Designing a minibinder against a DUF47 family protein

Our target is a DUF47 family protein from Natronomonas, or possibly one domain of it. The site we are looking at is largely helical, with loops at its edges and a mixture of hydrophobic and charged side chains.

Here is the target's sequence: MSETDVEMTAVVRERTDSLLTEVGQCVELLPKLLDEYGRAREPFDCTVSTLRERESVCNDTARELRLAVGQSVTPESTGLYLMAGDLVSLYTLIEAVANRAETVGTELAAIRPALPENCRGALVGLAERAIVAIEALSAAAKAYVDVLVADGDPSAVVDPVGRVRSIESDCDEYRQAALRIAFEDGPSLDALALRTVVYNLDGVVNGIETAADRLDVMRVTRI

And here is our starting binder, 63 residues long: DKERAEYLFIRIAEDADEIFDDLREYYPYDDDDDDDDDDTEDEFREIIIELLEEALEMWKEAS

Folding the sequences together gives this model.
């Protein structure tokens, strides 16, 4: 293994971990955002601003990571060269989770739905599940990096991916509960506004699952 | 409120098929009146049209 391969492996490991941590920091704001909405205007606006700043950091980290992987693509660098397209795609999916989290905040501010307290509870439940899901995704990514750089066992990716899928499945109950509440008094523009927020928040967990599913495919095509 | 009305109009127009499915799933329509599934689906389409018209009217008033 050349010095260049060892250095690039360390960069990929370090920057993948940084990206997942930064995306997690976006997702972690969602329960606070939902708790503040409609109760504390200035704290809510501050949390939205913080979320936007954190999402911008995710974009920068993902861009740098995609460039680092793309610059390692040479005929002489066979291992990383073969995986570069898959890694770029993975990082794009992980970055998109932060964007989806930011969208929850910015669309809450724009649409301003009335939020019944039992619906808030269901949405907080969804947001808390998203936090657990991003932690499981991080474990899957760490296991996959070990496959690339430490002769790790590809089967070690399976359990964390399974946890993401289980969490996403559990989120169906929270989403359904929130949608029933939204339409309980009949269809209205407020009901449709609330519906939009429910699906935006559910989309964070779905985005995490999409990235986990990519890792599942990548582990079976390892080199 | 102009931004809200515009946003809702665009979202309803974009998501109309999915909103129709959600109305079927989650709106507690009086199903003791088990007439005809076609009539129920026509009523959901009319609801979506009425909500689109409402959002458009709000947008025009805010202008």
């Amino acid at each position: 293994m050349s010095e260049t391969d060892v250095e690039m492996t360390a960069v990929v490991r370090e920057r993948t971990d940084s990206l997942l941590t930064e995306v997690g920091q976006c997702v972690e704001l969602l329960p606070k955002l939902l708790d503040e909405y409609g109760r504390a205007r200035e704290p809510f606006d501050c949390t939205v601003s913080t979320l936007r700043e954190r999402e911008s950091v995710c974009n920068d980290t993902a861009r740098e990571l995609r460039l680092a992987v793309g610059q390692s693509v040479t005929p002489e660098s066979t291992g990383l060269y073969l995986m570069a397209g898959d890694l770029v795609s993975l990082y794009t999916l992980i970055e998109a989770v932060a964007n989806r989290a930011e969208t929850v905040g910015t669309e809450l501010a724009a649409i301003r739905p009335a939020l019944p307290e039992n619906c808030r509870g269901a949405l907080v439940g969804l947001a808390e599940r998203a936090i657990v899901a991003i932690e499981a995704l991080s474990a899957a990514a760490k296991a996959y990096v070990d496959v690339l750089v430490a002769d790790g066992d590809p089967s070690a990716v399976v359990d964390p991916v399974g946890r993401v899928r289980s969490i996403e499945s559990d989120c169906d109950e929270y989403r359904q509960a929130a949608l029933r509440i939204a339409f309980e008094d009949g269809p209205s523009l407020d009901a449709l506004a609330l519906r939009t927020v429910v699906y935006n928040l559910d989309g964070v967990v779905n985005g995490i699952e999409t990235a986990a599913d990519r890792l599942d495919v990548m582990r079976v095509t390892r080199i | 409120d102009k931004e809200r009305a515009e946003y809702l109009f665009i979202r309803i127009a974009e998501d109309a098929d999915e909103i129709f499915d959600d109305l079927r799933e989650y709106y507690p329509y009086d199903d003791d009146d088990d007439d005809d599934d076609d009539d129920t689906e026509d009523e959901f389409r009319e609801i979506i049209i009425e909500l689109l018209e409402e959002a458009l009217e709000m947008w025009k008033e805010a202008s």

Nothing that follows comes from the bench: both the structures and the outcomes are computed predictions.

Let's get our bearings. The binder's first helix runs from the target's Glu107, Ile111 and Arg112, past Leu192 and Arg195, to Phe183 and Tyr199. Its second helix lies against the target's stretch from Pro187 to Leu189. Each trial edits the best design so far, which we will call the reference, and is compared with it.

Trial 1. We begin with I19H. The binder's Ile19, in the first helix, rests against the target's Leu192 and Arg195. The binder bearing I19H is predicted to engage the target far less tightly than the reference does. It finds no reliable placement, so we have no new contacts to read. A flat, polar ring is probably a poor substitute for a branched hydrocarbon beside a leucine. We keep Ile19.

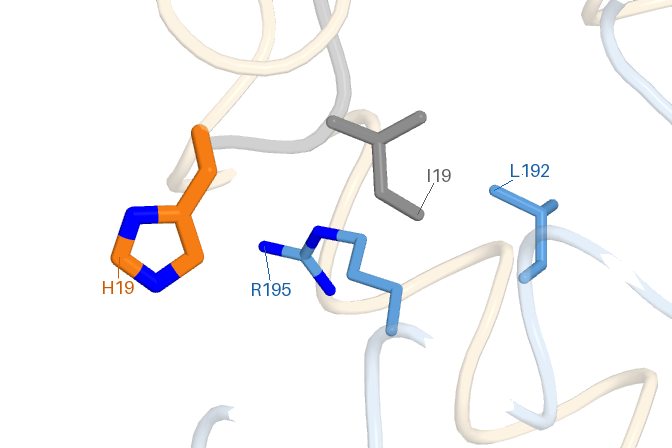
I19H, overlaid on the earlier design's pose near the target's Leu192 and Arg195, with the old side chain gray, the new one orange and target residues blue. These views use one predicted model apiece and draw its polar contacts as dashes; some don't hold up in repeat predictions, and the text doesn't count them.

Trial 2. Next is L8Y+E54R. The binder's Leu8, in the first helix, touches the target's Ala193, while Glu54, in the second, leans on the target's Leu189. The pair sharply compromises predicted affinity, and the binding arrangement becomes uncertain. Tyrosine may be too bulky for the space over Ala193, or the charge reversal at 54 may be unwelcome. We cannot separate the two, and we keep neither.

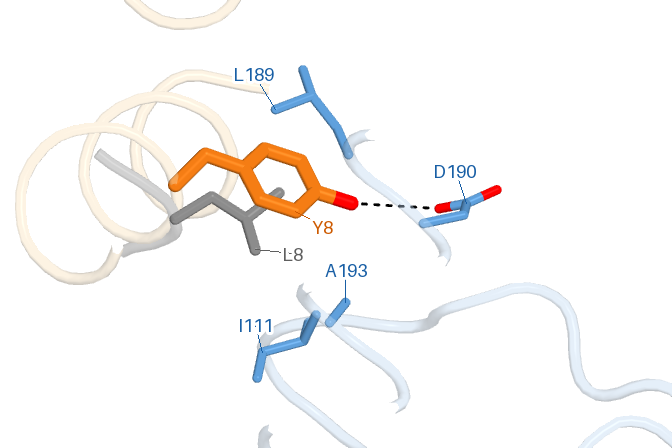
L8Y, with the target's Ile111, Leu189, Asp190 and Ala193.

Trial 3. Now consider A55H. The binder's Ala55, in the second helix, sets its methyl group against the target's Leu189. A55H yields a binder that is expected to grip the target much less firmly than the reference, and no trustworthy complex emerges. An alanine in direct contact often marks a close approach, so histidine likely has too little room. Ala55 stays.

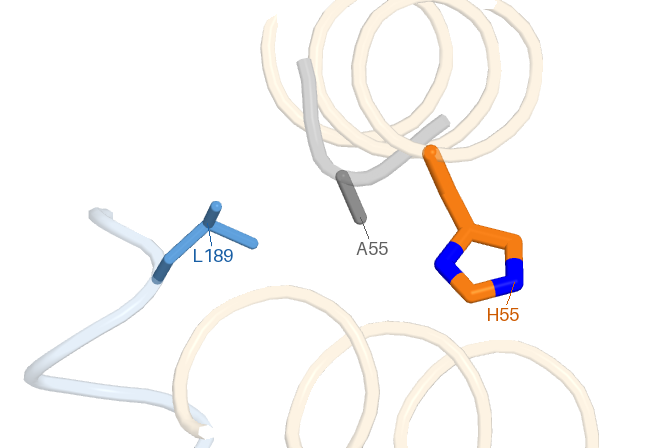
A55H, superimposed on the earlier design's pose beside the target's Leu189.

Trial 4. This one is D1E+I19W. Asp1, at the binder's N-terminus, forms a salt bridge with the target's Arg112, and Ile19, you will recall, meets Leu192 and Arg195. In this variant, the modelled association is far weaker than in the reference, with no dependable binding position. Glutamate preserves the terminal charge, so suspicion falls on the large tryptophan ring, although the pair cannot prove it. Both edits are dropped.

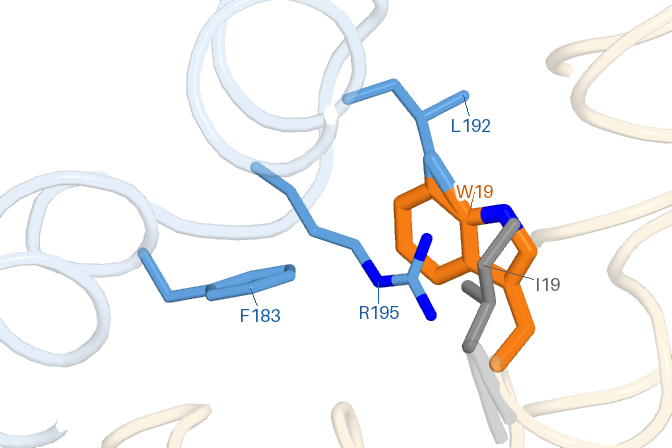
I19W among the target's Phe183, Leu192 and Arg195.

Trial 5. With I19Y+E54I, we change the binder's Ile19, over the target's Leu192 and Arg195, and its Glu54, next to Leu189. The model suggests that this leaves affinity much lower than before, and it cannot place the binder with any assurance. Histidine, tryptophan and tyrosine at 19 now share an outcome, which suggests that rings fit poorly there, though only histidine was tested alone. The effect of Ile54 remains unknown. The reference is unchanged.

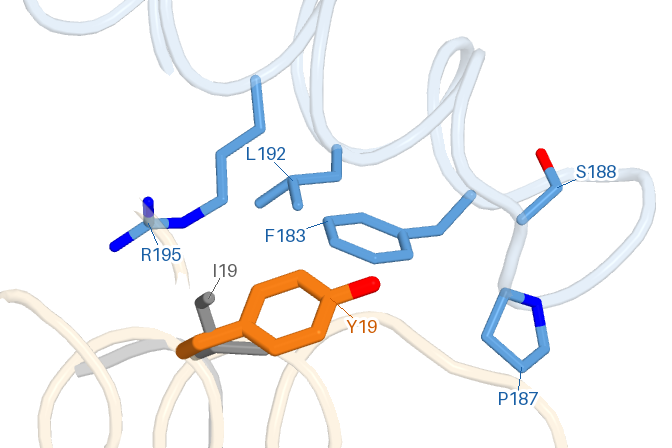
I19Y, surrounded by the target's Phe183, Pro187, Ser188, Leu192 and Arg195.

Trial 6. We turn to E18D+W59Y. The binder's Glu18, in the first helix, only grazes the target's Arg195, and Trp59, in the second, has no consistent contact with the target. Following these edits, the binder is predicted to bind about as strongly as before. Asp18 still just brushes Arg195, and Tyr59 stays clear of the interface. Conservative swaps at such peripheral positions presumably have little to disturb. We carry neither forward.

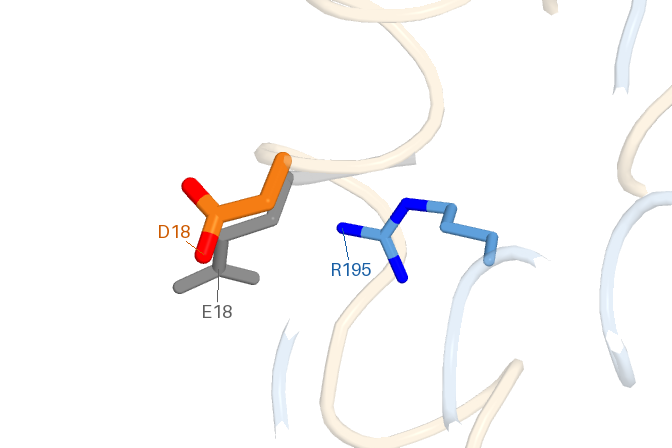
E18D beside the target's Arg195.

Trial 7. Here the edit is Y7R. The binder's Tyr7, early in the first helix, hydrogen-bonds to the target's Glu107 and lies against both that residue and Ile111. The binder bearing Y7R engages the target more tightly than the reference does, according to the prediction. Arg7 forms a salt bridge with Glu107, stays against Ile111 and reaches Ala110, which the binder's Glu3 now touches too. Arginine plausibly suits this patch because its charged tip complements the glutamate while its hydrocarbon stem covers the nonpolar neighbours. This design becomes the reference.

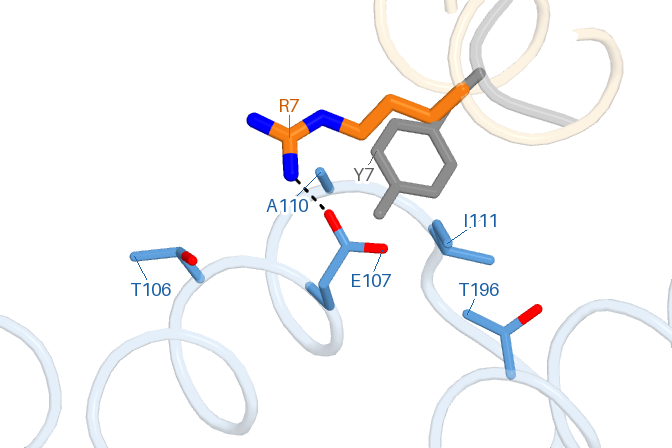
Y7R, with the target's Thr106, Glu107, Ala110, Ile111 and Thr196.

Trial 8. Now take D1Q+R7G. The binder's Asp1 pairs with the target's Arg112, while Arg7 pairs with Glu107 and covers Ala110 and Ile111. Together, these edits compromise computed affinity. Gln1 only skims Arg112, and Gly7 retains just a faint contact with Ile111. Losing the salt bridges is a likely cause, and glycine may also loosen the helix, but we cannot divide the cost between the edits. We stay with Asp1 and Arg7.

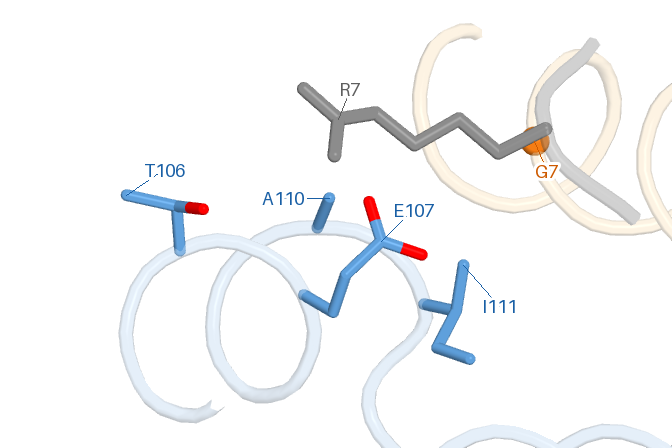
R7G facing the target's Thr106, Glu107, Ala110 and Ile111.

Trial 9. Our next edit is I12A. The binder's Ile12, midway along the first helix, nestles against the target's Leu192. I12A yields a binder whose predicted grip is far less firm than the reference's. Ala12 hardly reaches Leu192, so the shorter side chain probably leaves a gap in the hydrophobic centre of the interface. Ile12 is retained.

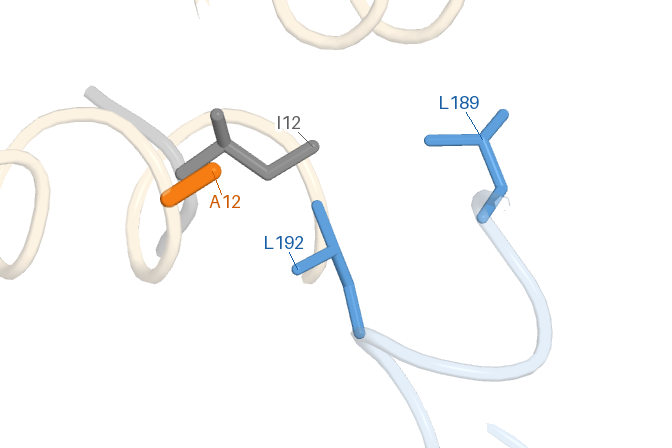
I12A near the target's Leu189 and Leu192.

Trial 10. We move to E6L. The binder's Glu6 is in the first helix but makes no lasting contact with the target. In the E6L variant, the modelled association is about as strong as in the reference. Leu6 does not engage the target either, and the binder's Glu3 slips away from Ala110 at no apparent cost. A hydrophobic side chain seems to offer little when it has no partner. We leave Glu6 in place.

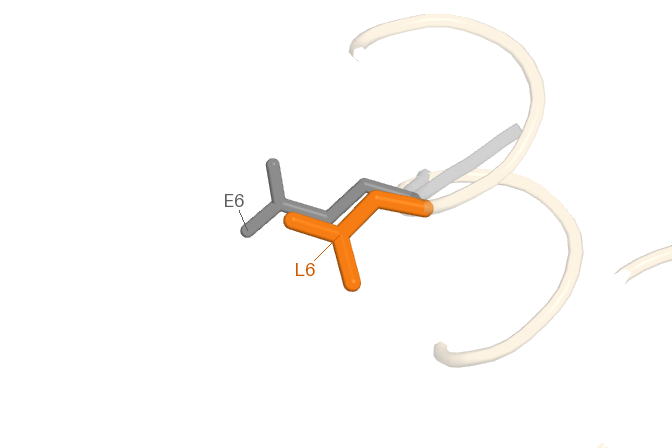
E6L, with no target residue close enough to be drawn.

Trial 11. This trial combines D1E+I12L, replacing the binder's Asp1, which pairs with the target's Arg112, and its Ile12, which contacts Leu192. The model suggests that affinity ends up lower than before. Yet Glu1 keeps the salt bridge and Leu12 still meets Leu192, so the contacts do not explain the drop. Either edit could have subtly altered the fit, and neither is kept.

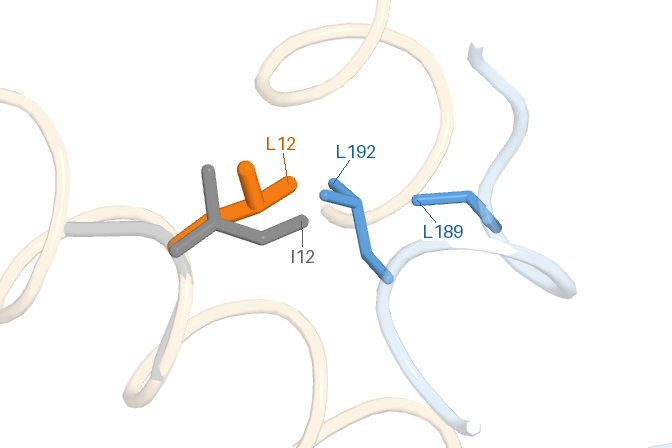
I12L alongside the target's Leu189 and Leu192.

Trial 12. Now we go to the far end of the first helix for L23M+Y27W. The binder's Leu23 touches the target's Phe183 and Pro187, and Tyr27, in the loop just beyond, lies over Gly186 and Pro187. Following these edits, the binder is expected to bind more strongly. Met23 and Trp27 keep the same partners, and the binder's Leu51 now reaches Pro187 as well. Flexible methionine and a broader aromatic ring may fit more snugly around this target loop, though the credit belongs to the pair. Both join Arg7 in the new reference.

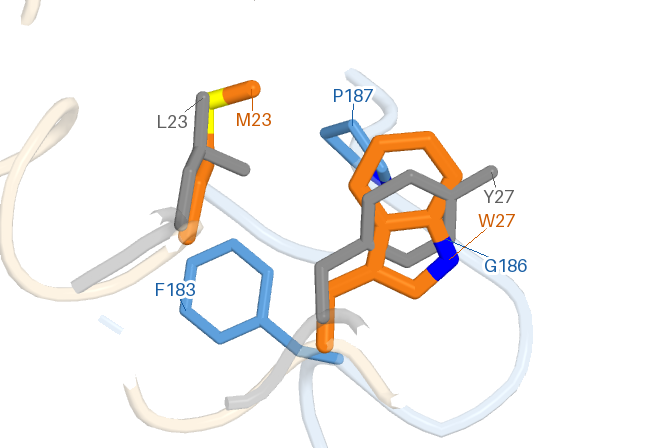
L23M+Y27W, with the target's Phe183, Gly186 and Pro187.

Trial 13. Consider R11N. The binder's Arg11, a helical turn beyond Arg7, makes a salt bridge with the target's Glu107 and rests against Thr196. The binder bearing R11N is predicted to engage the target about as tightly as the reference does. Asn11 is left with only glancing contact with either residue. So a salt bridge can be dispensable, perhaps here because Arg7 already supplies Glu107 with a partner. With nothing gained, we keep Arg11.

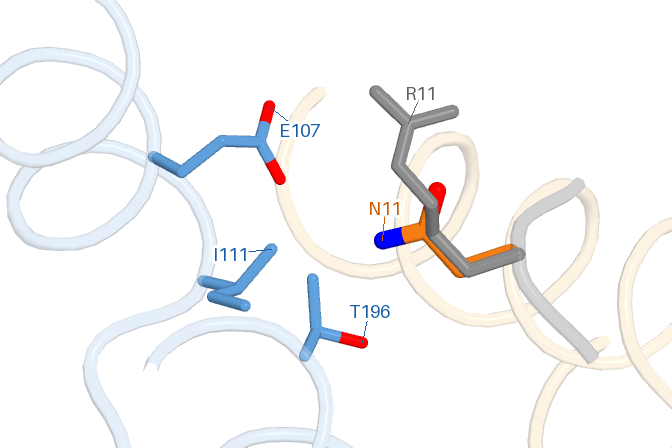
R11N near the target's Glu107, Ile111 and Thr196.

Trial 14. Here is I12L on its own, again replacing the binder's Ile12 against the target's Leu192. The mutation compromises predicted affinity. Leu12 still contacts Leu192, but the binder's Leu51 loses its hold on that residue. Leucine is the same size as isoleucine and branches differently, so, taken with the alanine result, this position appears to need both bulk and a particular shape. This edit could also account for the drop in trial 11. Ile12 stays.

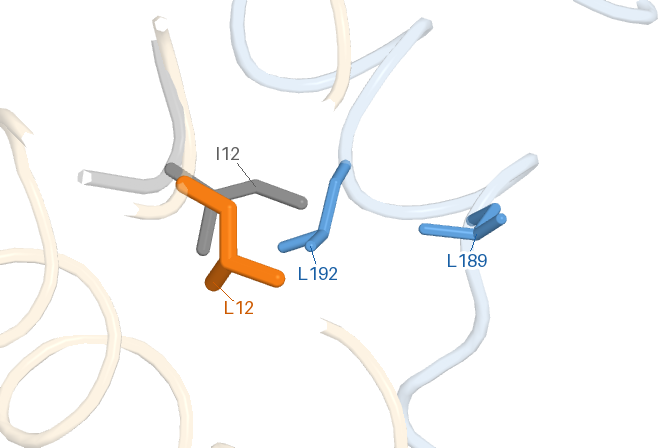
The single edit I12L, with the target's Leu189 and Leu192.

Trial 15. We come to M58E. The binder's Met58, late in the second helix, has only a slight brush with the target's Leu189. M58E yields a binder that is modelled to grip about as firmly as the reference. Glu58 is just as marginal a contact, and the binder's Arg4 no longer sits close to the target's like-charged Arg112, with no evident benefit. The position is probably peripheral enough to tolerate a charge. We do not adopt the edit.

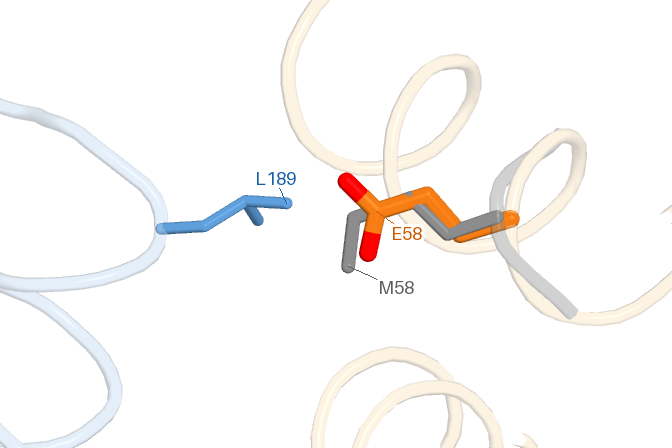
M58E beside the target's Leu189.

The best design overall is therefore the one from trial 12, carrying Y7R+L23M+Y27W. Its predicted binding is far stronger than that of the starting design, and its interface is modelled with confidence.

Its sequence is: DKERAERLFIRIAEDADEIFDDMREYWPYDDDDDDDDDDTEDEFREIIIELLEEALEMWKEAS

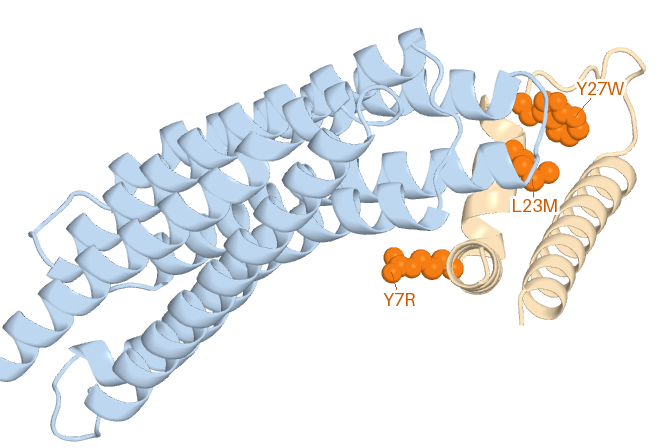
The whole final complex, with the target pale blue, the binder pale orange and the side chains that differ from the start as orange spheres.

So what does this target want from a binder? The predictions favor a closely fitted hydrophobic centre, with isoleucine at binder positions 12 and 19 against the target's Leu192, and a small alanine at 55 against Leu189. At one end, they favor arginine at 7, which serves the target's Glu107, Ala110 and Ile111 at once. At the other, they favor Met23 and Trp27 together around the target's Pro187. The binder's Arg4, Asp15, Asp22, Tyr26 and Leu51 also line the modelled interface but are never varied, and Asp1, Leu8 and Glu54 are changed only in pairs, so their individual importance is open.

The predictions argue against rings at 19, histidine at 55, and shrinking or reshaping the side chain at 12. Positions 6, 11, 18, 58 and 59 tolerate the substitutions tried, but offer no predicted gain from them.